Editing a nanobody against a phage tail spike protein

Target, a phage tail spike protein: RQEIEWIASYLADITTAKPYAPGKFEKKTTSEALKDVLSDTGWEVSEQTEYDGLRTTSWTSYQTRYEVLKQLCTTYKMVLDFYIELSSNTVKGRYVVLK

Starting nanobody, numbered sequentially along the chain: QVQLVESGGGLVQAGGSLRLSCAASGSDLEYNIMGWYRQAPGKERELVAAIDIGGKPNYADSVKGRFTISRDNAKNTVYLQMNSLKPEDTAVYYCNFIAIKRNGNGFSPDQYWGKGTPVTVSS

Here is the predicted structure of the unmutated complex.
């Protein structure tokens, strides 16, 4: 089975996860913010995620997890990537990178 | 680039039905998530339903049992069958397309939106 089909199927877990109520990330690292957004989605923060200080960002309306991920790209001036780790043709882990 | 064309909106009385369609065209259409969001006047845009390339649907709680999302991968088209419509379903409905592209050793999704199709449900 193609890796990209697995990625597409697993991305639905982010799209359908419980959305965020209005709120903020106050003085968070990239990894801290990303970990929160990915909670309960089955996706994990990649160790490749870079540090760029503490930043604050907020939203005033309900947002999907994916929309908040895109907002993090803007806040930290980084690019969002997704990858899976395979072991013997089995998905061992799902990772998100901000770098 | 992906272009999205919605159709099927309109005016309907409460209890009625509508079927929305959204056709995707362009490049990078092989792997994607398609879906529908809606935005009522003075409210934030919200997820209605999404469906992955394998056909697994997901619905907002407010529409479960009334709305059905489906897709035709050969036509790159997503459908939303809306039954038992209520005045609170009144909104502009937007087609959403998340293209999945390889980026080095990882994948970088790109998100596209349609222009929207208005749905009005009168009481």
């Amino acid at each position: 089975r193609q890796e990209i089909e697995w990625i597409a199927s697993y991305l639905a877990d982010i799209t359908t996860a419980k959305p965020y109520a209005p709120g903020k990330f106050e003085k968070k690292t990239t990894s801290e913010a990303l970990k929160d957004v990915l909670s309960d989605t089955g996706w994990e923060v990649s160790e490749q995620t870079e540090y760029d200080g503490l930043r604050t960002t907020s939203w005033t309306s309900y947002q999907t997890r994916y929309e908040v991920l895109k907002q993090l790209c803007t806040t930290y001036k980084m690019v969002l990537d997704f990858y899976i780790e395979l072991s013997s043709n089995t998905v061992k882990g799902r990772y998100v990178v901000l770098k | 680039q992906v272009q999205l064309v919605e159709s099927g909106g309109g005016l309907v009385q409460a209890g009625g039905s509508l079927r929305l369609s959204c056709a995707a065209s362009g490049s990078d259409l092989e792997y994607n998530i398609m879906g529908w969001y809606r935005q009522a006047p003075g409210k934030e845009r919200e997820l209605v339903a999404a469906i992955d390339i394998g056909g697994k649907p997901n619905y907002a709680d407010s529409v479960k049992g009334r709305f059905t999302i489906s897709r035709d991968n050969a036509k790159n088209t997503v459908y939303l069958q809306m039954n038992s419509l209520k005045p609170e379903d009144t909104a502009v409905y937007y087609c959403n397309f998340i293209a999945i592209k390889r980026n080095g050793n990882g994948f970088s999704p790109d998100q596209y939106w349609g222009k929207g199709t208005p749905v009005t449900v009168s009481s």

All structures and binding outcomes here were computed, not measured.

The first variant combined I100E, S108T and P109Y. In the starting template, Ile100 lay against target Ile4, Ala8 and Leu11, Ser108 hydrogen-bonded to target Asp81, and Pro109 touched target Leu11, Tyr66 and Phe82. The variant was predicted to bind more loosely. It could not be placed reliably, but a charge and a bulky ring plausibly suited this hydrophobic surface poorly.

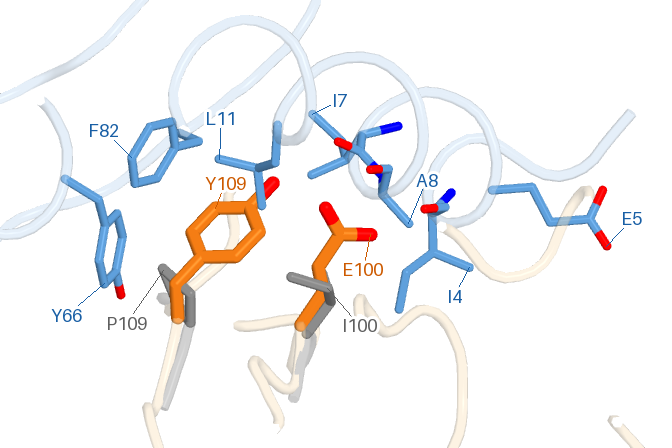
P109Y and I100E are overlaid on the template pose near target Ile4, Leu11 and Phe82, with old side chains gray, new ones orange and target residues blue. In every panel, a dashed line is a polar contact in that particular model; the description keeps to bonds found in a majority of the models.

Next came I53V and S108N. Binder Ile53 had no steady partner, while Ser108 bonded to target Asp81. Grafting these edits onto the template improved its predicted grip, and both were kept. Val53 made no steady contact, Asn108 only grazed target Val79, Leu80 and Asp81, and hydrogen bonds elsewhere disappeared, so the contacts did not explain the gain.

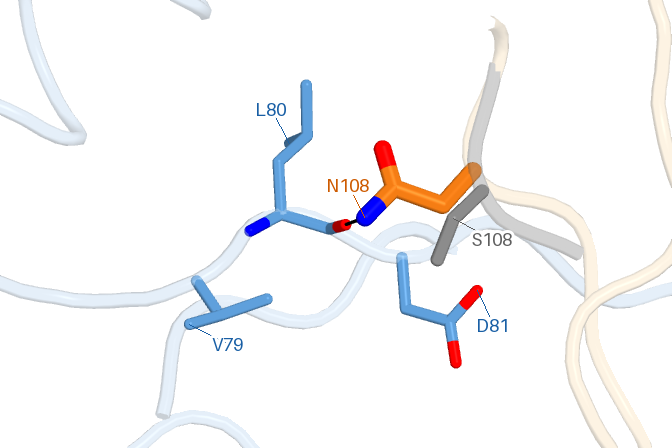
S108N is shown beside target Val79, Leu80 and Asp81.

N58D and N108F replaced Asn58, which bonded to the backbone of target Thr16, and the binder's lightly engaged Asn108. In their presence, modelled binding appeared greatly diminished. No dependable structure emerged to show whether the charge or the ring was responsible.

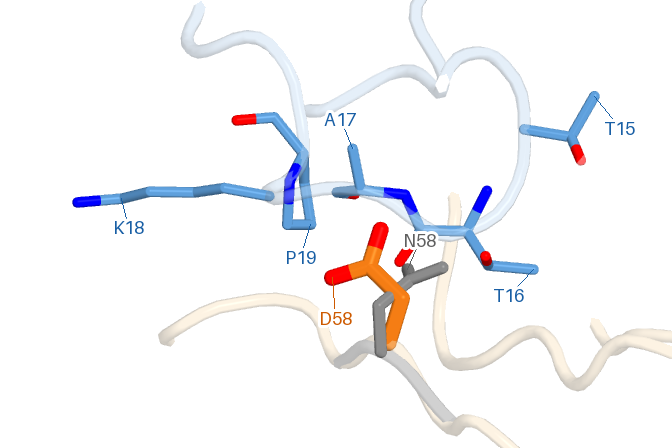
N58D is overlaid on the template pose near target Thr15 and Thr16.

I33V, I98L and F107Y followed. Ile33 touched target Thr15 and Ile98 target Tyr66, while Phe107 rested on target Glu3, Ile4 and Ile7 and paired backbones with target Phe82. Predicted binding improved, making this variant the template. Leu98 now reached target Leu11 too, Tyr107 kept the packing and pairing, and Val33 made only light contact. Leucine's different branching may have filled the hydrophobic space better, though no edit was isolated.

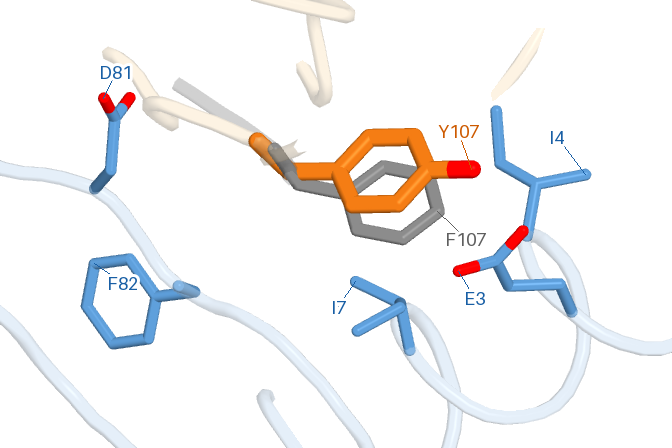
F107Y is shown with target Glu3, Ile4, Ile7 and Phe82.

N32S, N103R and Q111M changed Asn32, which had no steady partner, Asn103, bonded to target Asp81, and Gln111, which brushed target Thr64, Tyr66 and Glu67. This variant was predicted to bind far more tightly and became the template. Met111 settled against target Tyr66 and Glu67, while Ser32 and Arg103 made no lasting contact. Binder Tyr31 and Val53 also gained target Ala8, and Val33 gained target Leu11. Methionine's flexible, nonpolar chain suits an aromatic neighbour, but the other edits may have helped indirectly.

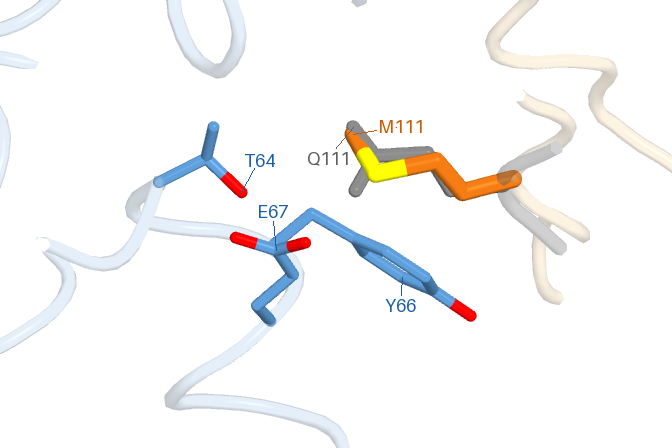
Q111M is shown with target Thr64, Tyr66 and Glu67.

Y31A and V33M altered Tyr31, lying on target Ile4, Glu5 and Ala8, and Val33, on target Leu11, Ala12 and Thr15. The edits greatly loosened the predicted grip. The binder shifted, with Ala31 just brushing target Ile4 and Met33 keeping only target Ala12. Removing a ring while lengthening a nearby side chain probably spoiled the fit along this target helix.

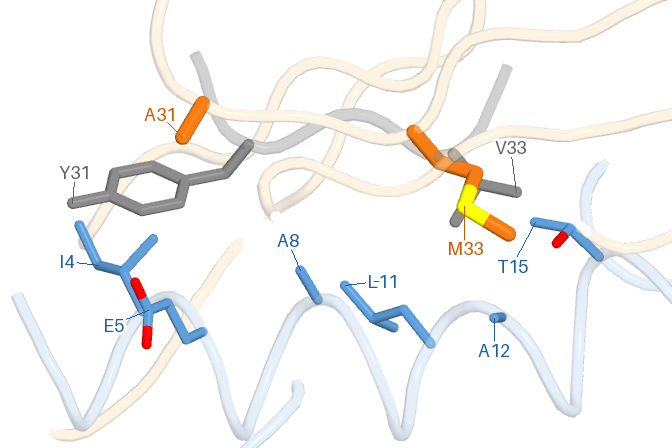
V33M and Y31A are shown along target Ile4, Ala8 and Ala12.

V53A, L98I and Y107L involved Val53, on target Ala8, Leu98, between target Leu11 and Tyr66, and Tyr107, on target Glu3, Ile4 and Ile7. With them, computed binding fell sharply. Ala53 kept its contact, but Ile98 lost target Leu11 and Leu107 lost target Glu3 and Ile4. Shape seemingly mattered beyond hydrophobicity alone.

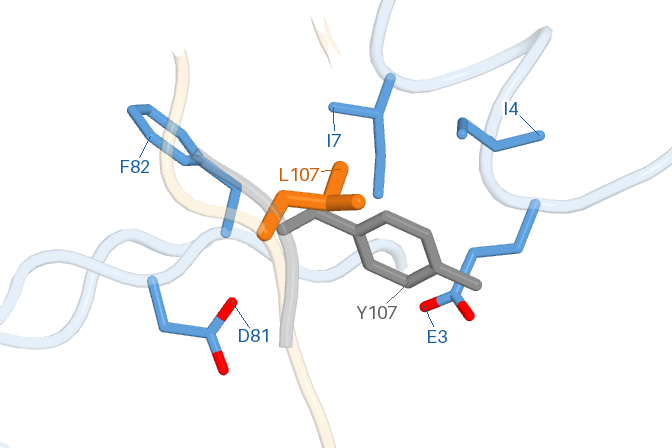
Y107L is shown with target Glu3, Ile4 and Ile7.

I100M, K101M and Y107S replaced Ile100, on target Ile4, Ile7, Ala8 and Leu11, Lys101, which grazed target Ile4, and the Tyr107 ring on the target helix. Predicted binding was impaired. Met100 preserved isoleucine's contacts, Met101 had no steady partner, and Ser107 lost both the packing and the backbone pairing, the likeliest cause.

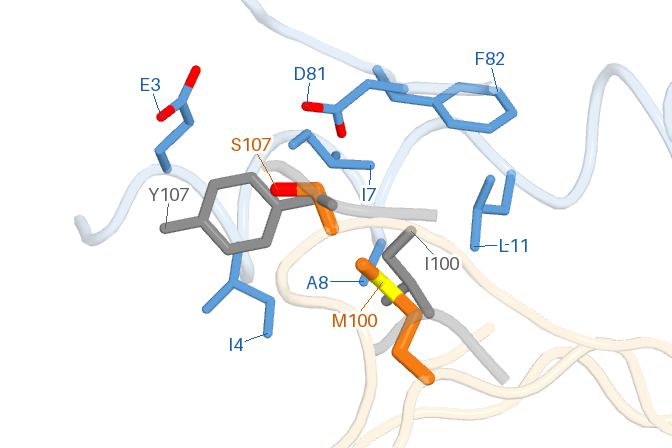
I100M and Y107S are shown with target Ile4, Ile7 and Leu11.

V33G, G106N and P109A changed Val33 on the target helix, Gly106, barely reaching target Asp81, and Pro109, nestled among target Leu11, Tyr66 and Phe82. Much looser binding was predicted. Asn106 bonded to target Gln48 and touched target Asp81 and Tyr83, but Gly33 disengaged and Ala109 packed only against target Phe82. The new contacts apparently could not repay the lost hydrophobic packing.

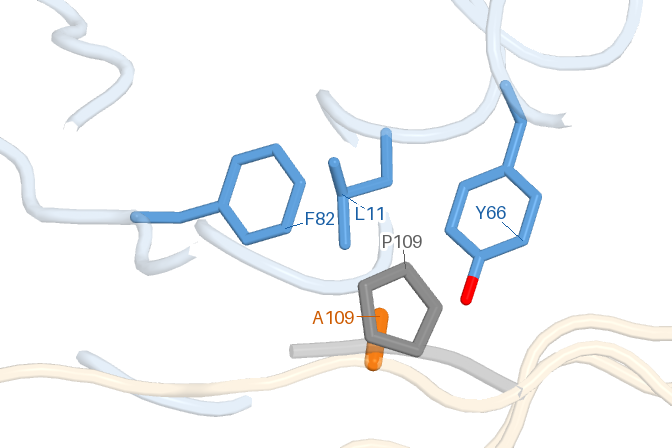
P109A is shown among target Leu11, Tyr66 and Phe82.

R102K, G106Y and Y107P altered Arg102, skimming target Gln2 and Ile4, Gly106, beside target Asp81, and Tyr107, paired with target Phe82. They severely weakened the modelled grip. Lys102 and Tyr106 found no steady partners, and Pro107 merely grazed target Asp81. Proline lacks a backbone amide hydrogen, which probably helped undo the pairing.

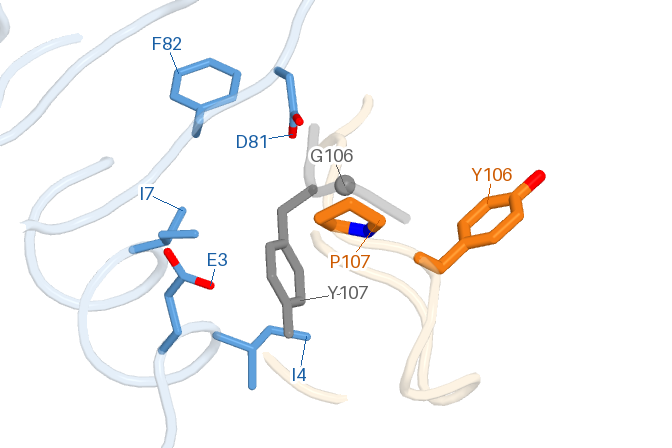
Y107P and G106Y are shown near target Asp81 and Phe82.

L98P, G106P and D110P replaced Leu98, on target Leu11 and Tyr66, and Gly106 and Asp110, which brushed target Asp81 and Tyr66 respectively. Predicted binding appeared much diminished. No reliable placement was found, perhaps because the prolines distorted CDR3, the binder loop carrying them.

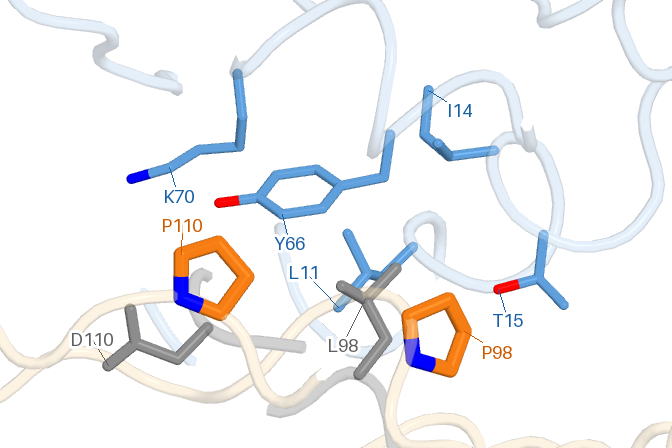
L98P and D110P are overlaid on the template pose near target Leu11, Tyr66 and Lys70.

V33Y and R102I changed Val33, against target Leu11, Ala12 and Thr15, and Arg102, lightly touching target Gln2 and Ile4. Computed binding was badly impaired. The complex was too uncertain to read, though tyrosine may have been too large for valine's place.

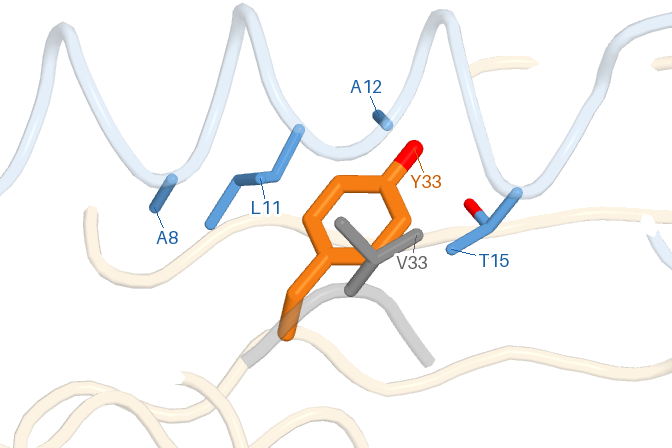
V33Y is shown with target Leu11, Ala12 and Thr15.

L98M, Y107H and M111V edited Leu98 and Met111, both on target Tyr66, and Tyr107 on the target helix. The variant was expected to bind far more loosely than the template. Met98 and His107 retained their packing, but Val111 lost target Glu67, as did the hydrogen bond from binder Trp113. This hinted that position 111 needed a longer side chain.

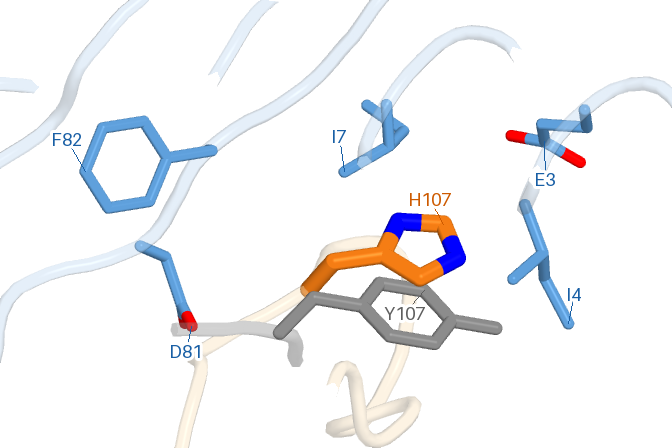
Y107H is shown with target Glu3, Ile4 and Ile7.

D52I and R102L replaced Asp52, grazing target Ser9 and Ala12, and Arg102, grazing target Gln2 and Ile4. The predicted grip slackened greatly. Ile52 packed against target Ala8 and Ser9, and Leu102 had no steady contact. Binder Tyr31, Leu47 and Ile100 each lost some packing, so the new contact may have displaced better ones.

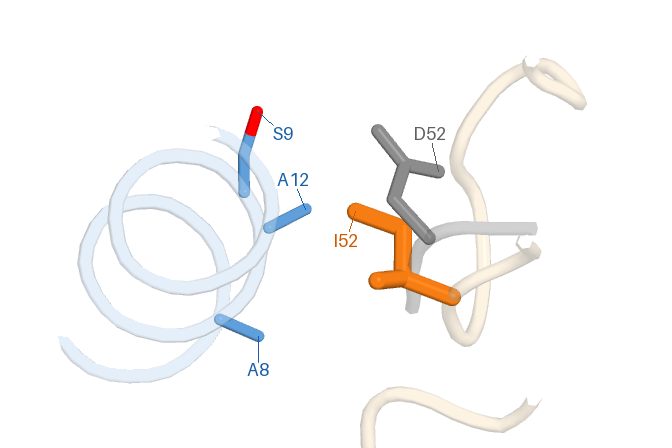
D52I is shown beside target Ala8, Ser9 and Ala12.

L98F, I100Y and G106L enlarged Leu98 and Ile100, which shared target Leu11, and Gly106, near target Asp81. With these edits, modelled binding dropped steeply. Phe98 traded target Leu11 for Ile14, Tyr100 left target Ile4, Ile7 and Ala8, and Leu106 met target Tyr83. Binder Tyr31 and Val33 also lost helix contacts, suggesting crowding.

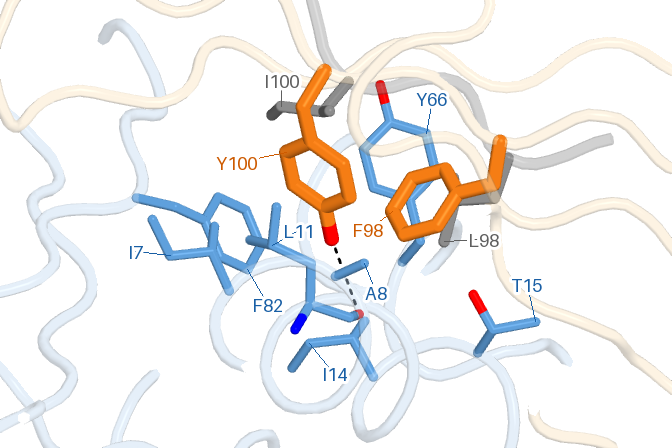
I100Y and L98F are shown with target Leu11, Ile14 and Phe82.

L98N and G106H again changed Leu98, between target Leu11 and Tyr66, and Gly106, near target Asp81. Predicted binding was heavily impaired. The binder shifted, with Asn98 bonding to target Thr16 and His106 to target Asp81. These polar bonds, which must compete with water, probably could not replace leucine's packing.

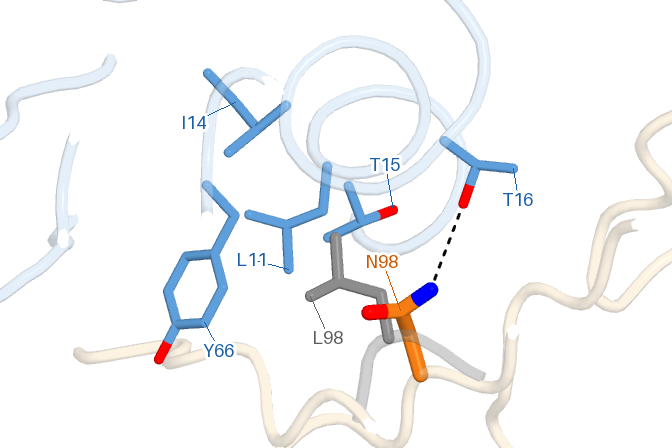
L98N is shown with target Leu11, Thr16 and Tyr66.

G106D and Y107L replaced Gly106, beside target Asp81, and Tyr107, which bridged the target helix and the strand holding Phe82. The prediction was for far looser binding. Asp106 made no steady contact, and Leu107 touched target Ile7 and Phe82 without backbone bonds. Loss of the ring and repulsion from target Asp81 were both plausible causes.

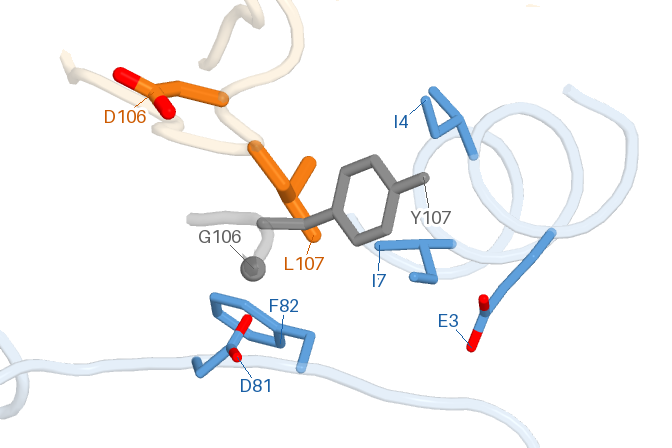
Y107L and G106D are shown near target Ile7, Asp81 and Phe82.

V33I and P109A altered Val33 and Pro109, both touching target Leu11. Together they greatly loosened the computed grip. Ile33 lost target Thr15, and Ala109 lost target Leu11 and Phe82. Since isoleucine had occupied position 33 in earlier templates, suspicion fell more on the missing proline ring.

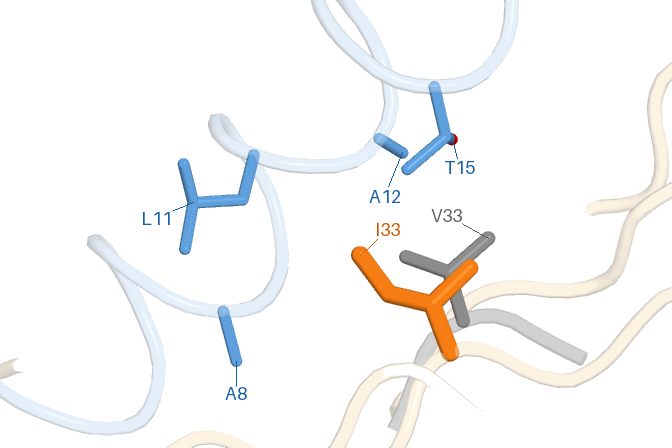
V33I is shown with target Leu11, Ala12 and Thr15.

I100F and Y107H changed Ile100 and Tyr107, which shared target Ile4 and Ile7. In their presence, predicted binding appeared diminished. Both replacements kept the old contacts, and His107 added a bond to the backbone of target Phe82. Apart from binder Leu47 leaving target Thr15, the contacts offered little explanation.

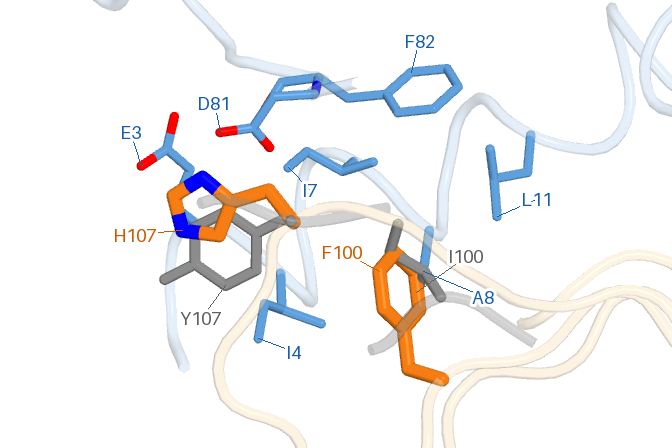
Y107H and I100F are shown with target Ile4, Ile7 and Phe82.

The best design was the fifth variant, carrying N32S, I33V, I53V, I98L, N103R, F107Y, S108N and Q111M. Its interface was modelled confidently, and it was predicted to bind far better than the start.

Final sequence: QVQLVESGGGLVQAGGSLRLSCAASGSDLEYSVMGWYRQAPGKERELVAAIDVGGKPNYADSVKGRFTISRDNAKNTVYLQMNSLKPEDTAVYYCNFLAIKRRGNGYNPDMYWGKGTPVTVSS

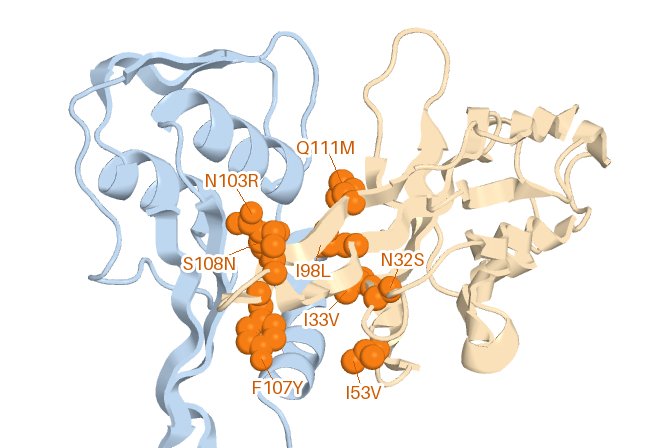
The final complex shows the target in pale blue and the binder in pale orange, with side chains changed from the start as orange spheres.

The predictions favored a closely fitted hydrophobic surface covering the target helix from Ile4 to Thr15, together with target Tyr66 and Phe82. On the binder, that meant aromatic Tyr31, compact Val33, aliphatic Leu98 and Ile100, and the Pro109 ring, all but Tyr31 converging on target Leu11. They also favored tyrosine at binder position 107, lying on the helix while its backbone paired with target Phe82, and a long, nonpolar Met111 against target Tyr66 and Glu67. The binder's framework added support, including Leu47 on target Thr15 and a salt bridge from Arg45 to target Glu67.

The predictions disfavored variants that shrank these side chains, put polar groups or large rings at binder positions 98 and 100, enlarged position 33, added prolines to CDR3 or replaced Gly106. Because edits always came in groups, each preference remained an inference, but new peripheral contacts repeatedly failed to make up for lost central packing.